Interviewer: What is the target, and where is its site?

Designer: It is a putative acetyltransferase. A nanobody is modelled against a site spanning helices, strands and loops, with both acidic and hydrophobic side chains. All structures and binding effects here are computed, not measured.

Interviewer: The target sequence is: MFHLRQANSADLLRNYEIWRTAVEATHHFLDAANRETIGKMVAEEYLPNAEFTVAVDDHDLPHAFLGTTEHHMDALFVHADSRGMGLGRLLLDSFRAGKDAVTVDVNEQNPDATGFYERLGFKVTSRSELDDQGRPYPILHLRWDRPKG

The starting nanobody, our first working design, is: EVQLVESGGGLVQPGGSLRLSCAASGRTFRVFLMGWYRQAPGKGRELVAGIGSKTGRTGYADSVKGRFTISRDNAKNTLYLQMNSLRPEDTAVYYCAFLSVTRGPGDLSFEDYWGQGTLVTVSS

Modelled complex:
Amino acid sequence: MFHLRQANSADLLRNYEIWRTAVEATHHFLDAANRETIGKMVAEEYLPNAEFTVAVDDHDLPHAFLGTTEHHMDALFVHADSRGMGLGRLLLDSFRAGKDAVTVDVNEQNPDATGFYERLGFKVTSRSELDDQGRPYPILHLRWDRPKG
Amino acid sequence: EVQLVESGGGLVQPGGSLRLSCAASGRTFRVFLMGWYRQAPGKGRELVAGIGSKTGRTGYADSVKGRFTISRDNAKNTLYLQMNSLRPEDTAVYYCAFLSVTRGPGDLSFEDYWGQGTLVTVSS
């Protein structure tokens, strides 16, 4: 049984583990130096200072978290041991409620993520050959539009 | 693109006060942390005070707790640092920085924006 709530400071270590296990399981293309640099920012700056929705079990333990800006999904991570339990969809459905369109970006080298979003009605709208910092990690840009009536 | 301009630095005697300002312009879309950092000669840059852009939650380095106060004026898009009871060890170039979430490997990355810095010298 999973419920959604806002993250708080007690979730910091657990949400880091969610991010770490998810990336280790799905982003083997990411070299160790970049993973360490991104992970340090996640743990020390991003998780403590941004707002997140978490999916928690009956013991109030987070298994997934979602960060957003307006209509864009900045971060969606599911603990590696909790994949296939519908948690990504649960968080996404909550975010999409009341919106006509939302967007997300994914690494092209993570096809499981692209498949997840496409099964939920997202479409690839464009591709960037380099990431926002010019590194050779292609990014797919996806968009969901609410179906007409 | 975010552009940051600091002001308010200068020379002050120990025990004195200064108020730093950071005027921000451009798109602050996806900024999650606004902060003041400092760099003393021969040392690395360190976070002095930060404020979460959505949460409003503030944090301070132990060395400045009780003496420095971070605040913001959202209408003017300006970040402030009130520095009281200044000590010679507070001497540094102070930088305003905004941190944002962006796209990158692992479906998550970050970009930082920095001002040019303002010098604070605490000396008799």

Numbering is sequential along each chain, without an antibody scheme. Binder Phe32 rests on target Glu45 and Tyr46, and Gly106's backbone hydrogen-bonds to target Asn107. Assume Phe32Asn and Gly106Arg are introduced. Is binding predicted to drop?

Designer: Yes, it's predicted to drop sharply, with no reliable pose. Lost aromatic packing or crowding at the glycine could be responsible.

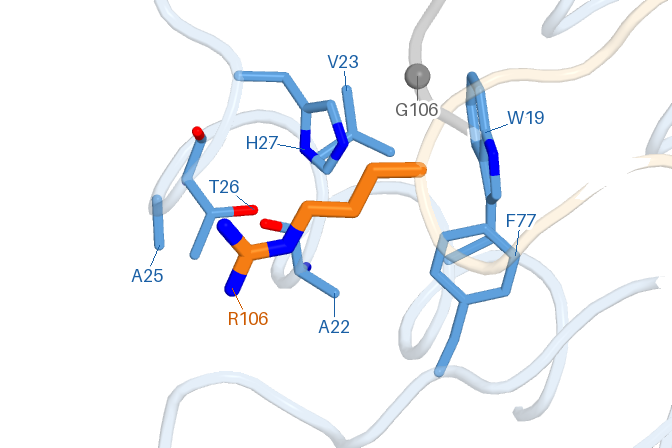
Gly106Arg overlaid on the earlier pose, old residue gray and new orange, with target Trp19, His27 and Phe77 in blue. These views use one predicted model apiece and draw its polar contacts as dashes; some don't hold up in repeat predictions, and the text doesn't count them.

Interviewer: Leu33 touches target Glu45 and Asn49; Phe110 packs against target Met41, Val42 and Tyr46. Would Leu33Lys with Phe110Leu be expected to raise or lower binding?

Designer: They're expected to lower it greatly. The new contacts are uncertain, but leucine may underfill that hydrophobic patch.

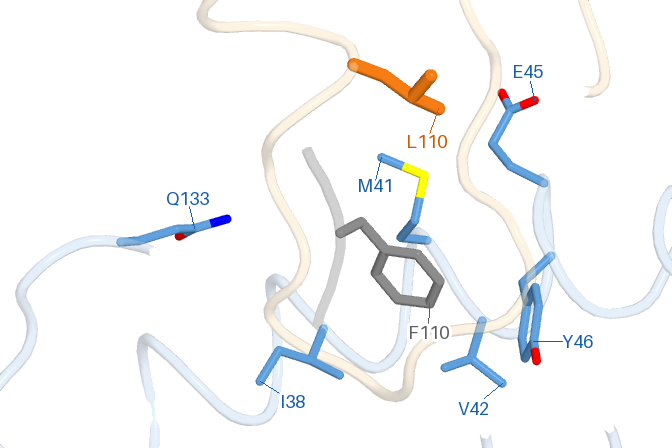
Phe110Leu overlaid on the earlier pose, near target Met41, Val42 and Tyr46.

Interviewer: Arg30 forms a salt bridge with target Asp74, and Val101 touches target Tyr46 and Asp74. What happens with Arg30Tyr and Val101Ile?

Designer: Predicted binding deteriorates badly. No dependable structure emerges, though tyrosine cannot keep the charge pairing.

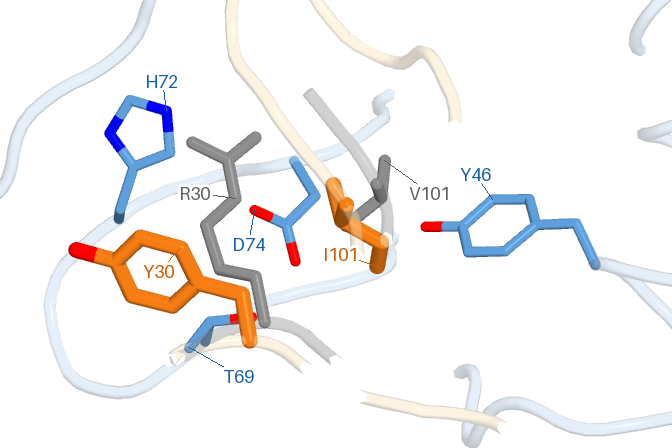
Arg30Tyr and Val101Ile overlaid on the earlier pose, near target Tyr46 and Asp74.

Interviewer: Arg57 hydrogen-bonds to target Pro48's backbone, and binder Asp107 to target His27 and Asn107. Do Arg57Val and Asp107Phe weaken or strengthen predicted binding?

Designer: They greatly weaken predicted binding, leaving the pose unresolved. Phenylalanine may be too bulky here.

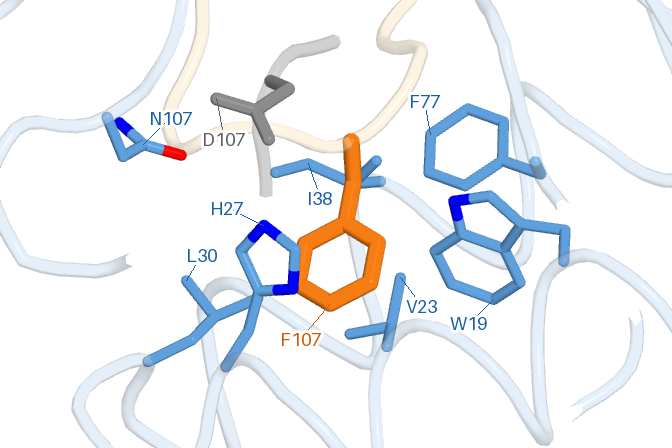
Asp107Phe overlaid on the earlier pose, near target His27 and Asn107.

Interviewer: Thr102 touches target Asp132, while Arg103 forms salt bridges with target Asp105 and Asp132. Assume Thr102Lys and Arg103Lys. Is binding predicted to drop?

Designer: Yes, it's predicted to drop. The placement is uncertain; lysine keeps arginine's charge but perhaps not its hydrogen-bonding geometry.

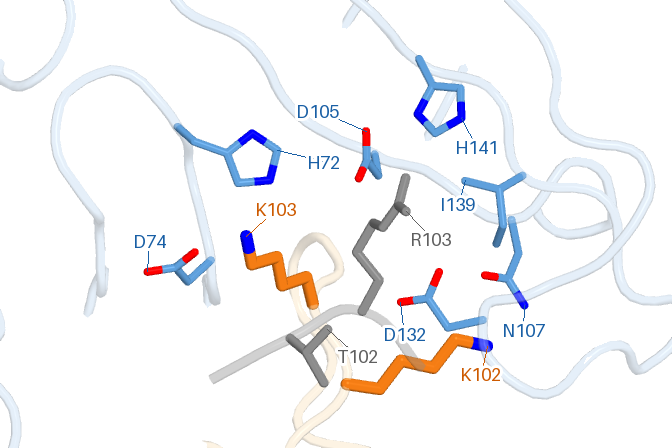
Thr102Lys and Arg103Lys near target Asp105 and Asp132.

Interviewer: Back to Gly106, beside target Asn107, and Phe110, on target Met41, Val42 and Tyr46. Would Gly106Ala with Phe110Leu be expected to raise or lower binding?

Designer: It's expected to fall steeply. Without a trustworthy pose, I can't separate reduced backbone freedom from the missing ring.

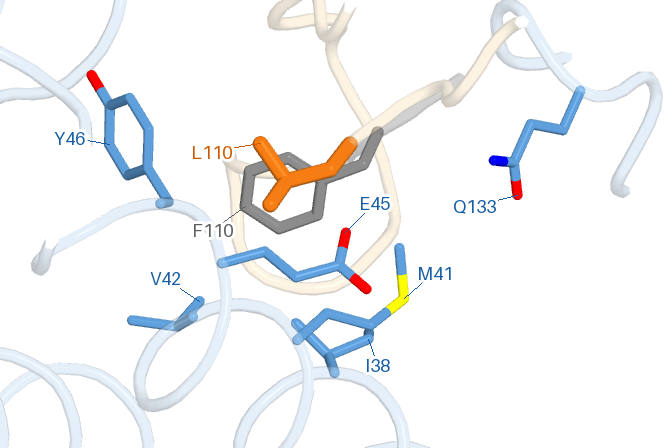
Phe110Leu near target Met41, Val42 and Tyr46.

Interviewer: Phe32 lies on target Glu45 and Tyr46, Gly104's backbone bonds to target Asn107, and Glu111 grazes target Gln133. What happens with Phe32Ser, Gly104Arg and Glu111Tyr?

Designer: Modelled binding deteriorates severely, with contacts unresolved. Serine may sacrifice packing, and arginine may distort the CDR3 loop.

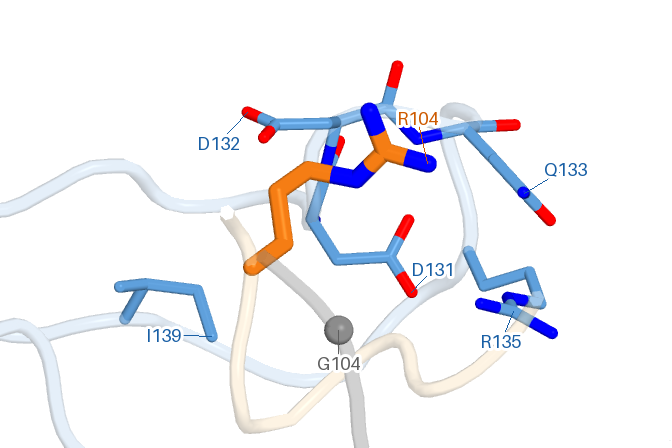
Gly104Arg overlaid on the earlier pose, near target Asp132 and Arg135.

Interviewer: Arg30 pairs with target Asp74, and Arg103 with target Asp105 and Asp132. Do Arg30Ser and Arg103Gln weaken or strengthen modelled binding?

Designer: They weaken it markedly in the prediction. There is no clear pose, but removing positive charges facing aspartates is a plausible cause.

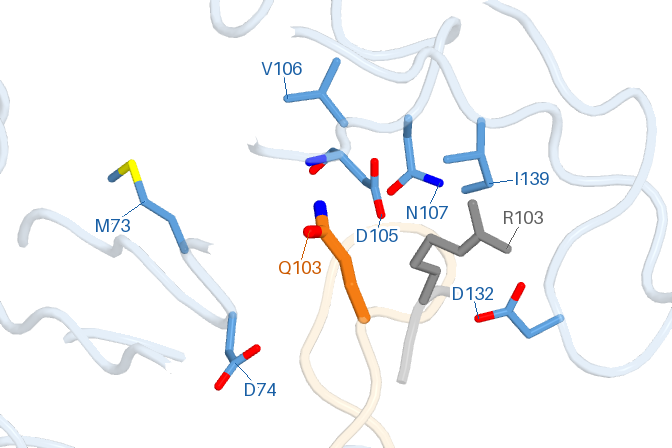
Arg103Gln overlaid on the earlier pose, near target Asp105 and Asp132.

Interviewer: Lys54 touches target Glu51, Val101 target Tyr46 and Asp74, and Arg103 its same aspartates. Assume Lys54Arg, Val101Leu and Arg103Asp. Is binding predicted to drop?

Designer: Yes, a large drop is predicted. Contacts can't be assigned, though the acidic patch may repel the new aspartate.

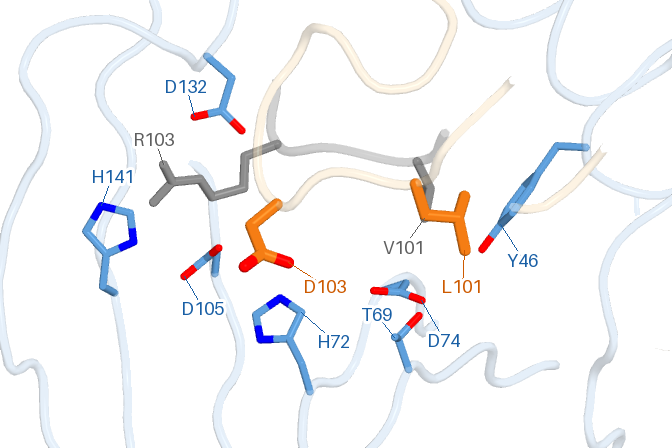
Arg103Asp and Val101Leu overlaid on the earlier pose, near target Tyr46, Asp74 and Asp105.

Interviewer: Pro105 nestles against target Leu30, Arg135 and Tyr137. Would Pro105Tyr, with Arg103Leu replacing that salt-bridging arginine, be expected to raise or lower binding?

Designer: Lower it, by prediction. The pose is doubtful, but leucine cannot form those salt bridges.

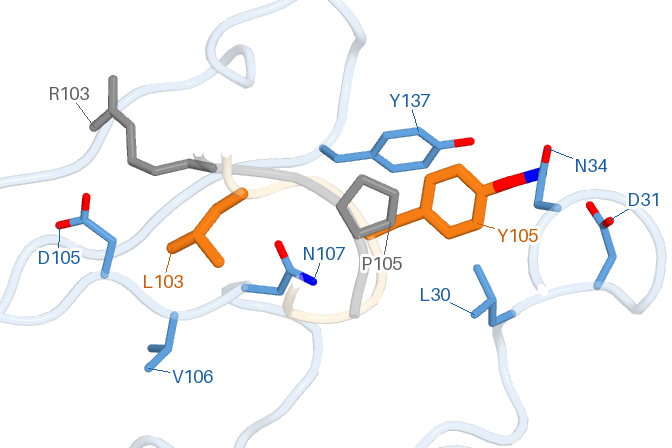
Arg103Leu and Pro105Tyr near target Leu30, Asp105 and Tyr137.

Interviewer: Phe32 and Phe110 both touch target Tyr46. What happens when the binder carries Phe32Tyr and Phe110Leu?

Designer: Computed binding deteriorates sharply, without a settled pose. Every round containing Phe110Leu fares badly, suggesting the ring matters, although none isolates it.

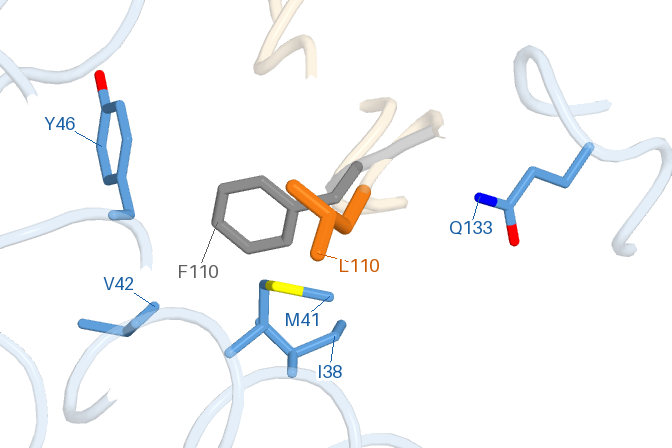
Phe110Leu overlaid on the earlier pose, near target Met41 and Tyr46.

Interviewer: Binder Phe29 leans on target Thr69, and Glu111 brushes target Gln133. Do Phe29Ser and Glu111Lys weaken or strengthen computed binding?

Designer: They strengthen predicted binding, and both enter the working design. Ser29 only skims target Thr69 and Glu70, and Lys111 target Asp132. Elsewhere, Arg30 gains a hydrogen bond to target His72, and Arg103 to target Asp74's backbone. The charge reversal may suit this acidic surface, but either mutation could be responsible.

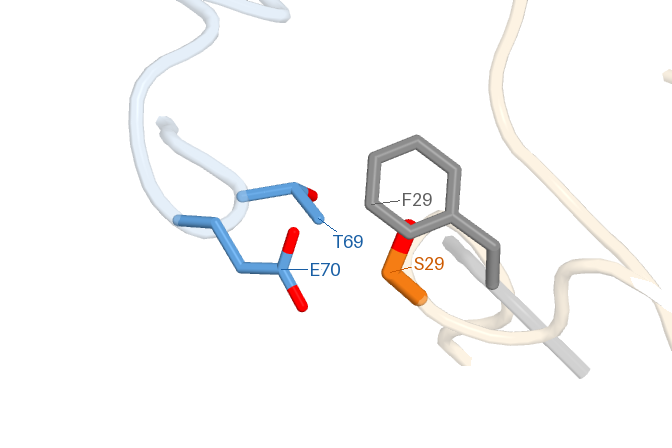
Phe29Ser near target Thr69 and Glu70.

Interviewer: Leu33 now touches target Asn49, and Pro105 still meets target Leu30, Arg135 and Tyr137. Assume Leu33Arg and Pro105Gly. Is binding predicted to drop?

Designer: No, it's predicted to rise, so both stay. Arg33 adds a salt bridge to target Glu45, and Arg30 regains its bridge to target Asp74. Gly105 merely grazes target Asn107, and Ser109 loses its hydrogen bond to target Arg135. The charge pairs may outweigh those losses.

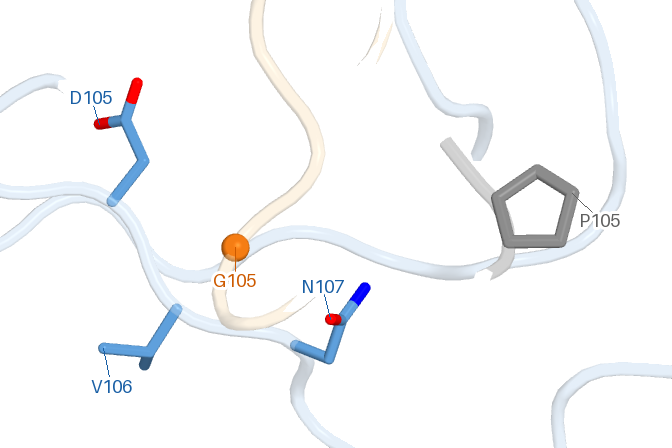
Pro105Gly near target Asp105 and Asn107, with the old binder overlaid on the new pose.

Interviewer: Arg57 bonds to target Pro48's backbone, Thr102 touches target Asp132, and Asp107 now rests on target His27. Relative to the working design, would Arg57Lys, Thr102Leu and Asp107Val be expected to raise or lower binding?

Designer: They're expected to raise it, and all are kept. Val107 packs against target His27, Phe29, Leu30 and Asn107, with a backbone hydrogen bond to the last. Leu102 still touches target Asp132, Lys57 loses the backbone bond, and binder Arg27 gains a salt bridge to target Glu70. Compact valine plausibly suits its largely hydrophobic surroundings, though it can't take sole credit.

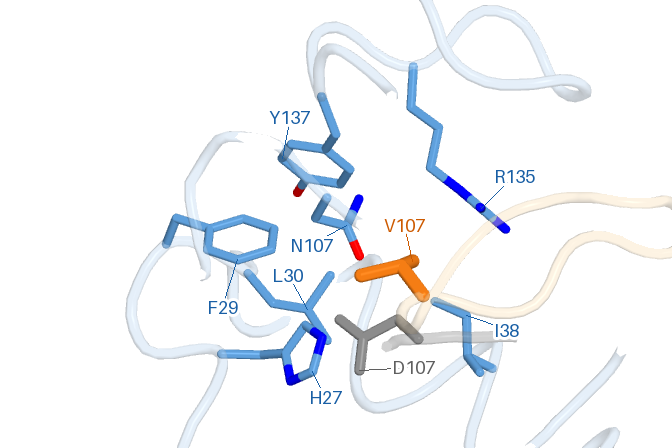
Asp107Val near target His27, Phe29 and Leu30.

Interviewer: Arg33 pairs with target Glu45, Leu108 contacts target Tyr46, Ala75 and Phe77, and Phe110 covers target Met41, Val42 and Tyr46. What happens with Arg33Gln, Leu108Met and Phe110Ile?

Designer: Predicted binding deteriorates greatly. Met108 additionally reaches target Val42 and Phe65, but loses a backbone bond to target Arg135. Gln33 lacks the salt bridge, Ile110 misses target Val42, and Val107 loses its backbone bond. The extra packing apparently cannot compensate.

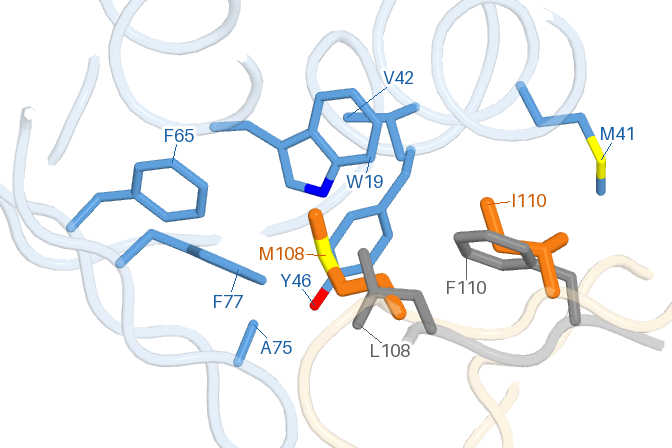
Leu108Met and Phe110Ile near target Val42, Tyr46 and Phe77.

Interviewer: Arg30 and Arg33 pair with target Asp74 and Glu45, respectively. Do Arg30Asp and Arg33Ser weaken or strengthen predicted binding?

Designer: They weaken modelled binding substantially. Asp30 scarcely reaches target Thr69, and Ser33 retains only target Asn49. Losing both salt bridges is the likely reason.

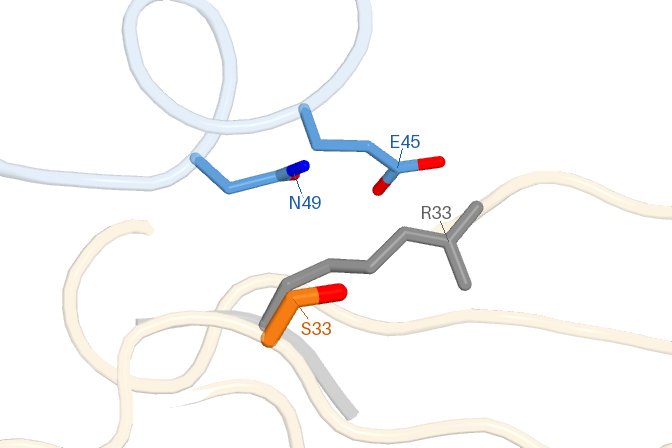
Arg33Ser near target Glu45 and Asn49.

Interviewer: Which design is best overall?

Designer: The one carrying Phe29Ser, Leu33Arg, Arg57Lys, Thr102Leu, Pro105Gly, Asp107Val and Glu111Lys. It is predicted to bind far better than the start, with a confidently modelled interface.

Its sequence is: EVQLVESGGGLVQPGGSLRLSCAASGRTSRVFRMGWYRQAPGKGRELVAGIGSKTGKTGYADSVKGRFTISRDNAKNTLYLQMNSLRPEDTAVYYCAFLSVLRGGGVLSFKDYWGQGTLVTVSS

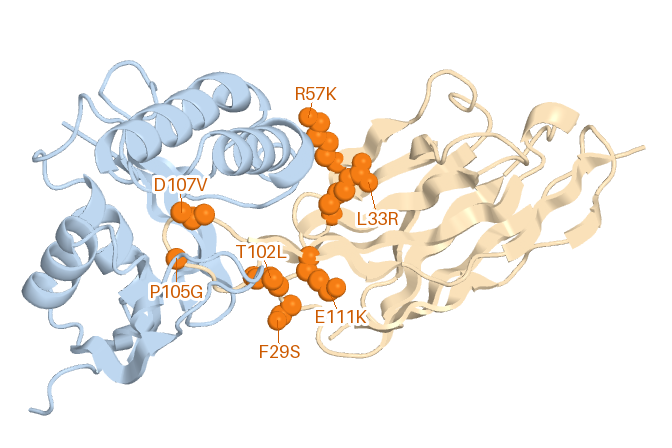
The final complex, target pale blue and binder pale orange, with changed side chains as orange spheres.

Interviewer: What does this target want from a binder?

Designer: The predictions favor positive charges around a hydrophobic center. Binder arginines at 27, 30, 33 and 103 pair with target Glu70, Asp74, Glu45 and Asp105, respectively. Binder Phe32, Val101, Leu108 and Phe110 surround target Tyr46, while a compact hydrophobic residue at 107 meets target Phe29 and Leu30. Binder glycines at 104 and 106 supply backbone hydrogen bonds.

They disfavor removing the arginines at 30, 33 or 103, shrinking Phe110, or putting bulky side chains at 104, 106 or 107. Since every round combines mutations, each single-position preference remains an inference.